# Side-chain replacements in a nanobody against a bacterial XRE family regulator

The starting design is a 122-residue nanobody that sits against a mostly helical surface of a bacterial XRE family transcriptional regulator. All structures and binding effects described here are computed, not measured.

Target: MRMHNPPHPGEVLKSLCLEPLGLSVTEAAEALGVSRKTLSSILNGRAGISPEMAIRLSMAFGTSAESWLNQQSMFDLWQAERRGPKPRVRRFKPTHREPNNGLEPTH

Starting nanobody: EVQLVESGGGLVQPGGSLRLSCAASGFTFSQSLMSWVRQAPGKGLEWVADIFINNDKTYYVDSVKGRFTISRDNAKKSLYLQMNSLRAEDTAVYYCARHDLESFLNGEIVHRGQGTLVTVSS

Here is the predicted structure of the unmutated complex.
Amino acid sequence: MRMHNPPHPGEVLKSLCLEPLGLSVTEAAEALGVSRKTLSSILNGRAGISPEMAIRLSMAFGTSAESWLNQQSMFDLWQAERRGPKPRVRRFKPTHREPNNGLEPTH
Amino acid sequence: EVQLVESGGGLVQPGGSLRLSCAASGFTFSQSLMSWVRQAPGKGLEWVADIFINNDKTYYVDSVKGRFTISRDNAKKSLYLQMNSLRAEDTAVYYCARHDLESFLNGEIVHRGQGTLVTVSS
């Protein structure tokens, strides 16, 4: 079941990782081996989680790196689906029509 | 066996209040990250509020900040959600959920209850 309106991964990082440990942005940036500006951009939602940052976060907080990228993907997809008109995309003909189930699948 | 049992839902007018409760058993409640999540009709699951092992570390989705308060009583193994200034958009089934960090990041719930329905309507 896909989460509706998922938080930006920077909000998750701030709320569930830094704040519970009492870490300042400066302390966390030093521990992650990144600039304070880089980390602040993520925490404020201005930048996403790169694969390299996901690896650093996994090492620091004991998660998989994939989990951070999954959160980023869920956020990005949700934001894209709420923006403007849907794109005009033609569907290629399969050998048979896809069944009309009426619901979006969650994977 | 893990059990999470929600209660306190009901029908309420806009601007009204409700308090949801969740009775937990079968795991170390005092050491678990707990959440309230909700599902509006025809919508996906939405994170609402999160609470670490004590009442000092709470986090909320922006749409409920200032209106909802998550809390816990570790001695009673209970989780609560005080909902004030309710709006029609708060209509949903509310679930008590147990997470670790990994499951939360994947949009997955380790355990959840059956839920309690909150309907906000005139």

Residues are numbered sequentially along each chain, not by an antibody scheme. The nanobody makes most of its contacts through CDR3. Its Leu101 lies against target Leu16, Cys17 and Thr63, its Phe104 against Val12 and Leu16, and its Leu105 against Ser67, Trp68 and Gln71. In the same loop, Glu102 hydrogen-bonds to target Ser64 and Ser67, and Asn106 to Ser67. Framework Trp47 rests on target Met3.

Each round makes one replacement in the parent, the best design so far.

## Round 1: p.Tyr59Leu

Relative to the parent, p.Tyr59Leu leaves predicted affinity about level. Tyr59 in CDR2 has no persistent target contact, whereas leucine meets target Pro7. This nonpolar contact apparently adds little, and tyrosine stays.

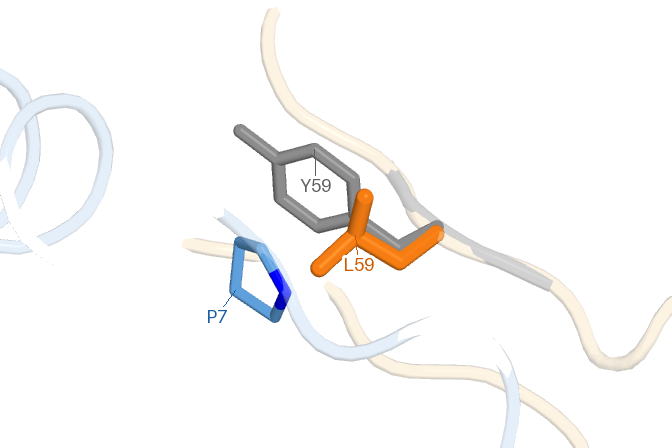
p.Tyr59Leu beside target Pro7, with the old binder overlaid on the new pose, the old side chain gray, the new orange and target residues blue. Dashes in these pictures mark polar contacts in a single prediction; some don't hold up in repeat predictions, and the text doesn't count them.

## Round 2: p.Leu105Asn

The nanobody with p.Leu105Asn is predicted to underperform the parent. Leucine fits against target Ser67, Trp68 and Gln71, while the variant cannot be placed reliably. A polar amide is plausibly a poor substitute for hydrocarbon beside the tryptophan.

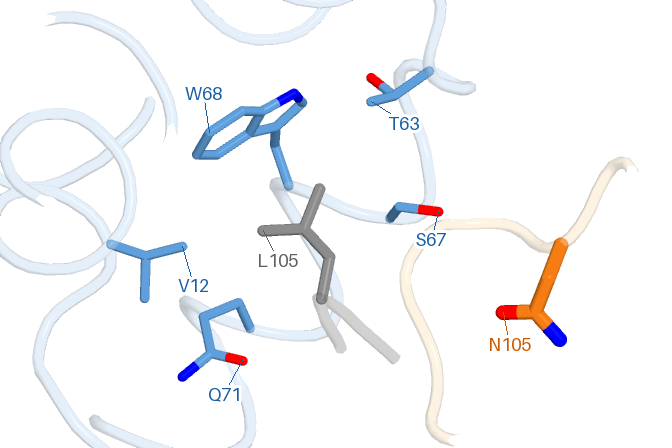
p.Leu105Asn overlaid on the parent's pose, with target Val12, Thr63, Ser67, Trp68 and Gln71.

## Round 3: p.Lys57Arg

The calculations indicate that p.Lys57Arg is roughly neutral toward complex formation. Lys57 in CDR2 has no stable partner in this parent, while arginine lies against target Glu11 and forms a salt bridge. The cost of desolvating the charges may cancel the benefit, and lysine is retained.

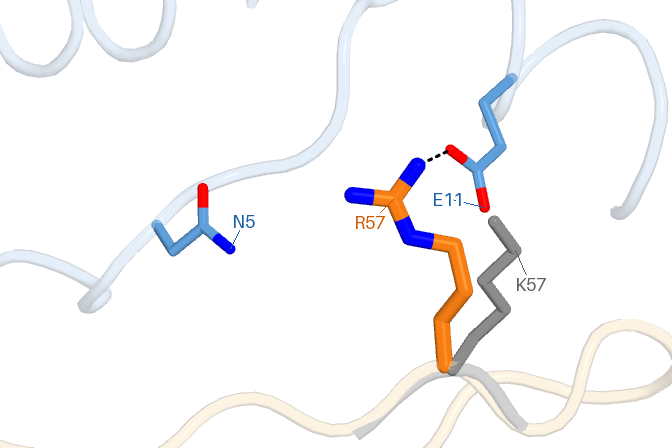
p.Lys57Arg near target Asn5 and Glu11, with the old binder overlaid on the new pose.

## Round 4: p.Leu101Tyr

For the p.Leu101Tyr variant, the modelled interface binds far worse. Leucine nestles among target Leu16, Cys17 and Thr63, where a longer, rigid phenol probably does not fit. The variant has no dependable pose, so crowding remains an inference.

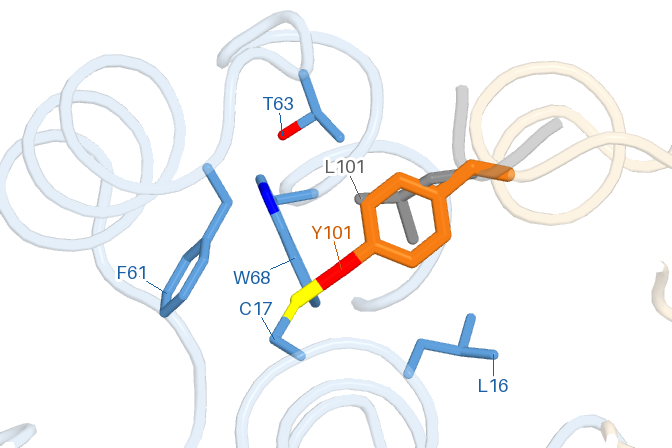
p.Leu101Tyr with target Leu16, Cys17, Phe61, Thr63 and Trp68.

## Round 5: p.Leu105Val

The p.Leu105Val replacement registers as a large predicted regression from the parent. No convincing bound arrangement emerges. Valine is nonpolar but shorter and branched nearer the backbone, so it may fail to reach the surface that leucine covers around target Trp68.

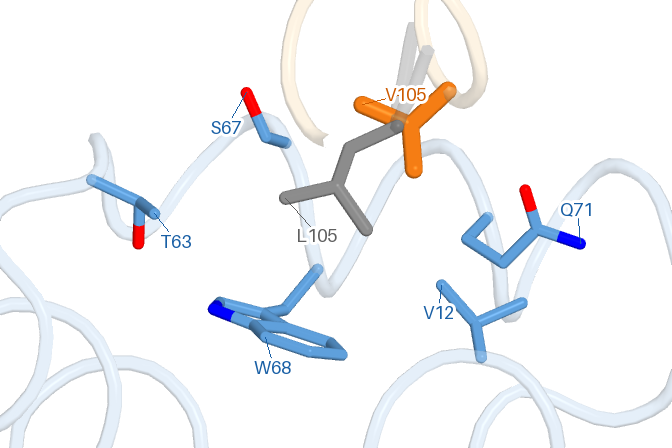
p.Leu105Val with target Val12, Thr63, Ser67, Trp68 and Gln71.

## Round 6: p.Leu105Tyr

Adding p.Leu105Tyr is expected to weaken binding. Leucine's contacts with target Ser67, Trp68 and Gln71 again give way to an uncertain pose. With polar, smaller and larger substitutes all falling short, the site seems to need both leucine's shape and its hydrophobicity.

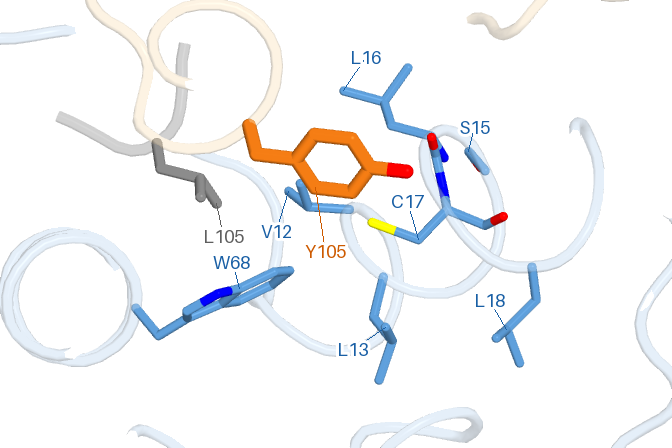
p.Leu105Tyr overlaid on the parent's pose, with target residues including Val12, Leu16, Cys17 and Trp68.

## Round 7: p.Ile53Leu

With the parent as baseline, p.Ile53Leu raises predicted affinity. Isoleucine at this CDR2 position makes no lasting contact, but leucine reaches target Leu16 and Pro20. Moving the branch one carbon outward probably lets it join the nonpolar patch that CDR3 already uses. This variant becomes the parent.

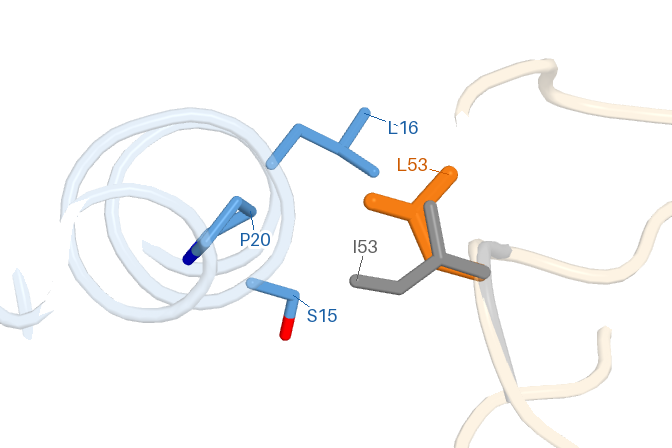
p.Ile53Leu with target Ser15, Leu16 and Pro20, the old binder overlaid on the new pose.

## Round 8: p.Val110Asp

The nanobody with p.Val110Asp roughly matches the parent in predicted binding. Neither side chain at this CDR3 position engages the target consistently, which may be why the added charge is tolerated. Valine stays.

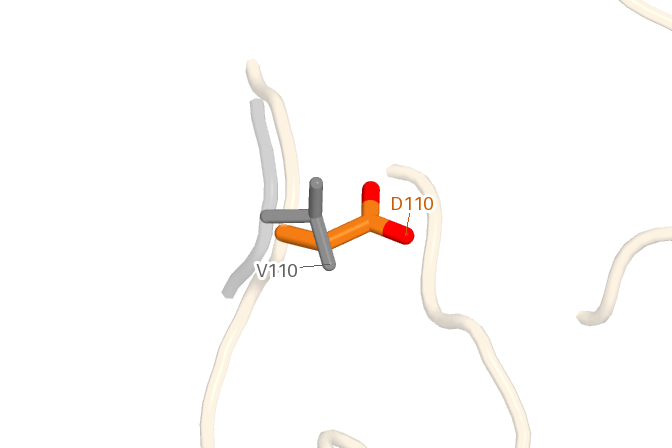
p.Val110Asp, with no target residue close enough to draw.

## Round 9: p.Lys57Tyr

In the calculations, p.Lys57Tyr strongly disfavors complex formation. In the current parent, Lys57 does lie against target Glu11 and forms a salt bridge. Tyrosine cannot supply that charge, and its ring may be hard to accommodate, though the variant's placement is too uncertain to tell.

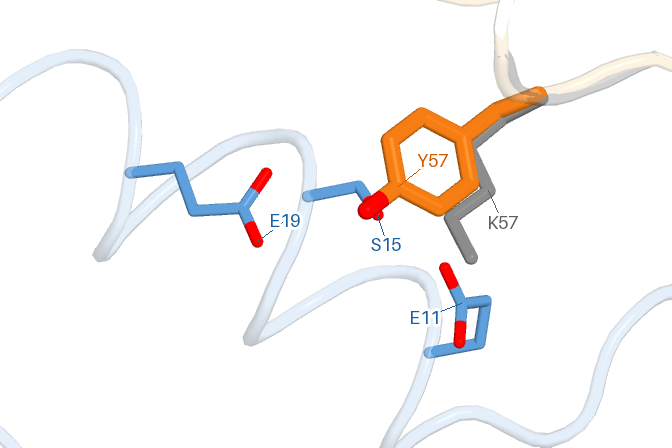
p.Lys57Tyr overlaid on the parent's pose, with target Glu11, Ser15 and Glu19.

## Round 10: p.Leu33Pro

With p.Leu33Pro, the interface is predicted to bind better. Both residues at this CDR1 position touch target Leu16, and nanobody Phe104 regains the Leu16 contact it had at the start. Proline may stiffen the loop or leave more room for the phenyl ring. The replacement is carried forward.

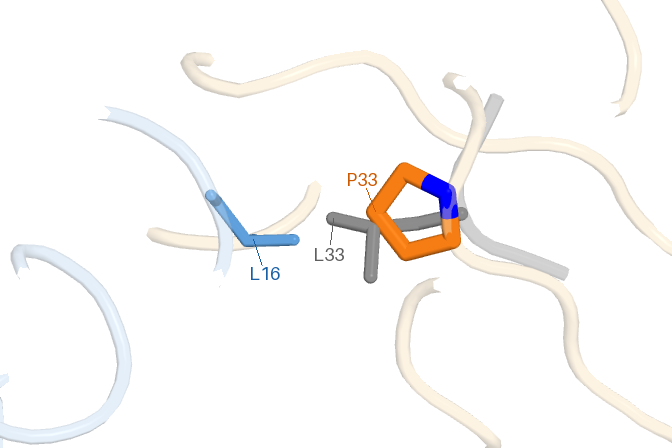
p.Leu33Pro beside target Leu16.

## Round 11: p.Glu102Pro

The p.Glu102Pro replacement marks a large computed step down from the parent. Glutamate rests on target Thr63 and hydrogen-bonds to Ser67 and to both the backbone and side chain of Ser64. Proline only grazes Thr63. The pose shifts: nanobody Leu45, Trp47 and Lys57 lose their packing against target Met1, Met3 and Glu11, respectively. New contacts from nanobody Tyr59 to Met3 and Leu105 to Thr63 apparently cannot compensate.

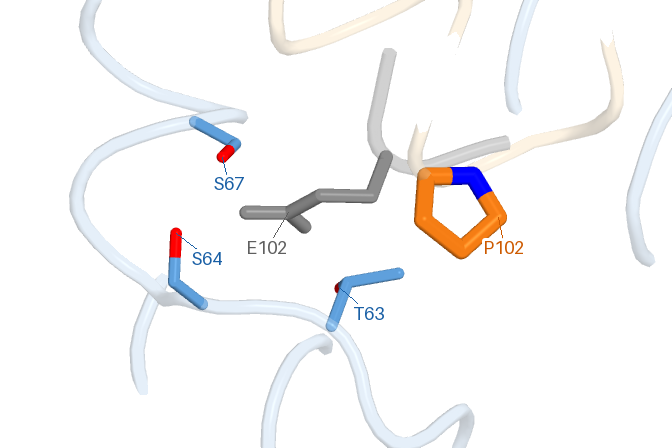
p.Glu102Pro with target Thr63, Ser64 and Ser67.

## Round 12: p.Phe52Leu

Introducing p.Phe52Leu is expected to tighten binding. Phenylalanine in CDR2 presses against target Pro7, Glu11, Val12, Ser15 and Leu16, whereas leucine merely brushes Glu11, Ser15 and Leu16. The contacts do not explain the gain, though relief of crowding is possible. Leu52 joins Pro33 and Leu53 in the parent.

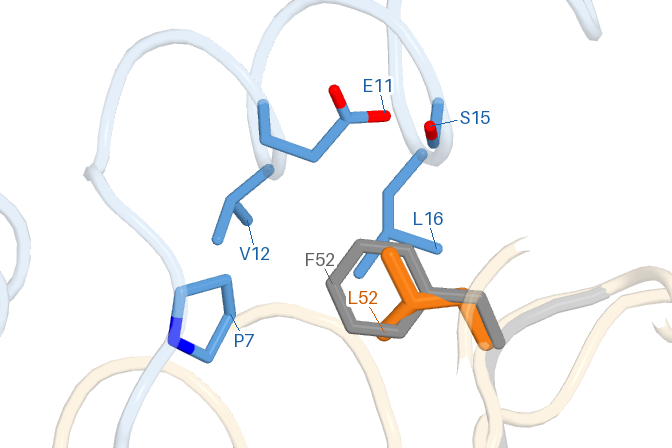
p.Phe52Leu with target Pro7, Glu11, Val12, Ser15 and Leu16.

## Round 13: p.Val110Asp

On this newer parent, p.Val110Asp keeps predicted affinity near baseline. Neither residue finds a steady partner on the target, so the position still looks peripheral. The parent is unchanged.

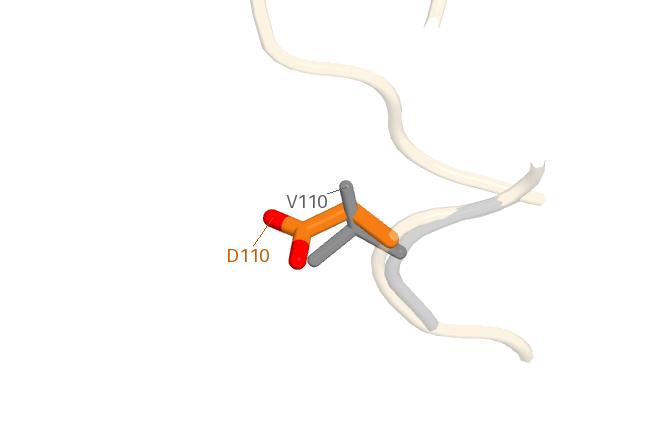
p.Val110Asp, with no target residue in drawing range.

## Round 14: p.Asp100Thr

The nanobody with p.Asp100Thr is computed to bind about as well as the parent. Although next to nanobody Leu101, neither aspartate nor threonine holds a target contact, and the charge seems dispensable. Aspartate stays.

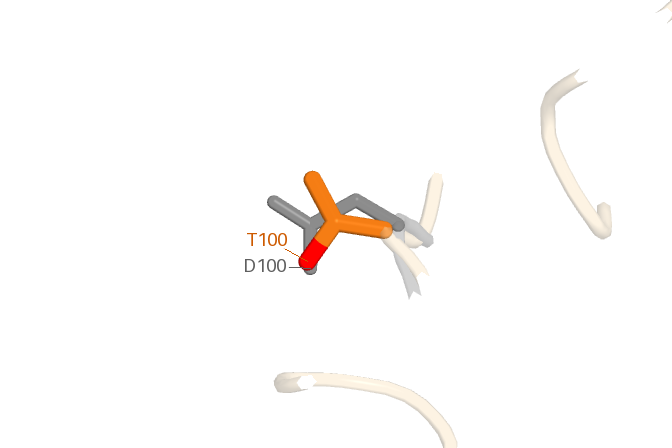
p.Asp100Thr, with no target residue near enough to show.

## Round 15: p.Gly107Pro

The calculations indicate that p.Gly107Pro greatly hinders complex formation. Glycine in CDR3 skims target Met1, Met3 and Met74. Proline settles against Met74, but neighboring nanobody Asn106 loses its hydrogen bond to target Ser67. The ring probably restricts a backbone conformation that the loop needs.

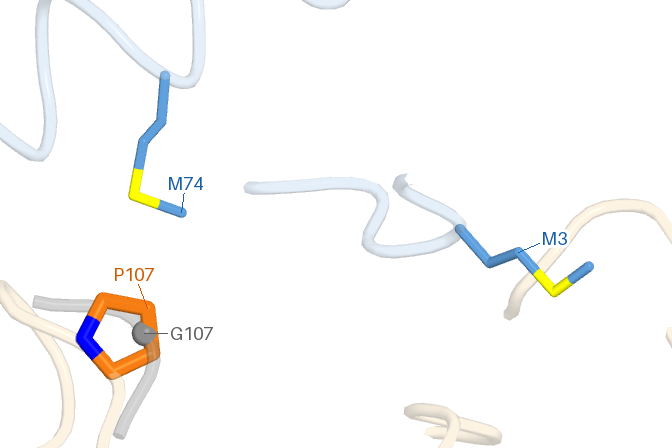
p.Gly107Pro with target Met3 and Met74.

## Round 16: p.Leu53Ser

For the p.Leu53Ser variant, predicted binding is far worse. Serine does not maintain leucine's contact with target Leu16, and nanobody Trp47 also loses its hold on target Met3. A short polar side chain presumably leaves part of the hydrophobic patch uncovered.

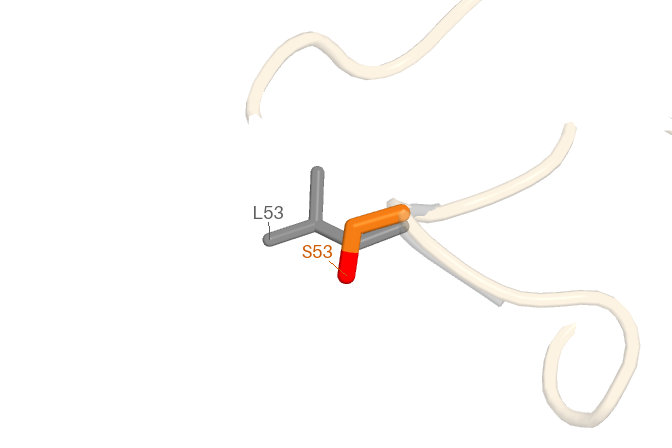
p.Leu53Ser, with the old binder overlaid on the new pose and no target residue close enough to draw.

## Round 17: p.Gly107Trp

The p.Gly107Trp replacement comes out as a predicted regression from the parent. Where glycine makes only glancing contact, tryptophan spreads over target Arg2, Met3, Pro6 and Met74 and hydrogen-bonds to Gln71. These added contacts do not explain the loss. As with proline, giving up glycine's backbone freedom may be the cost.

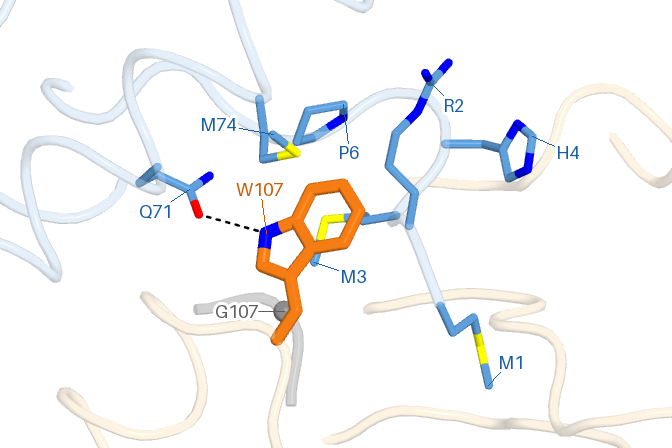
p.Gly107Trp with target residues including Arg2, Met3, Pro6, Gln71 and Met74.

## The final design and what the target wants

The best design is p.Leu33Pro+p.Phe52Leu+p.Ile53Leu, predicted to bind far better than the start through a confidently modelled interface.

Final nanobody: EVQLVESGGGLVQPGGSLRLSCAASGFTFSQSPMSWVRQAPGKGLEWVADILLNNDKTYYVDSVKGRFTISRDNAKKSLYLQMNSLRAEDTAVYYCARHDLESFLNGEIVHRGQGTLVTVSS

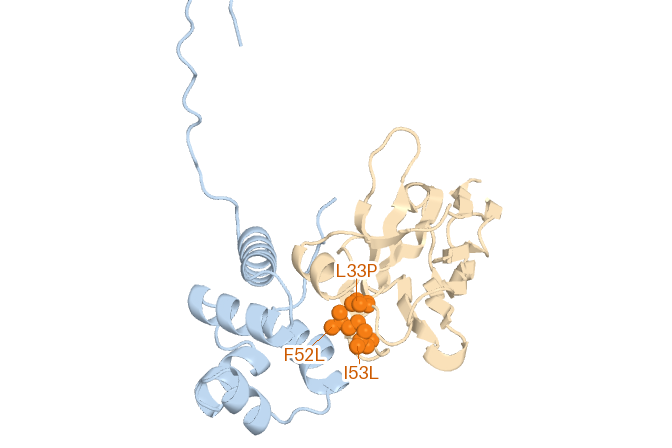
The final complex, with the target pale blue, the nanobody pale orange and the side chains of p.Leu33Pro+p.Phe52Leu+p.Ile53Leu as orange spheres.

The predictions favor closely fitted nonpolar side chains around target Val12, Leu16 and Trp68. Nanobody Pro33, Leu53, Leu101 and Phe104 converge on Leu16, while Leu105 covers Val12 and Trp68. Shape appears to matter, since leucine is preferred over isoleucine at binder position 53, over valine at 105 and over phenylalanine at 52.

Around this core, the models favor keeping nanobody Glu102 hydrogen-bonded to target Ser64 and Ser67, and a positive side chain at binder position 57 facing target Glu11. Nanobody Asn106 bonds to target Ser67 and Asn70, and nanobody Val37, Trp47, Asp50 and Ile109 cradle target Met1 and Met3, although these positions, like Phe104, are not varied here.

The predictions argue against tyrosine at binder positions 57, 101 and 105, small polar residues at 53 and 105, proline at 102, and proline or tryptophan in place of Gly107. The replacements tried at 59, 100 and 110 make little difference. Overall, the predictions favor fit over extra contact, with leucines on the hydrophobic patch and the CDR3 hydrogen bonds left intact.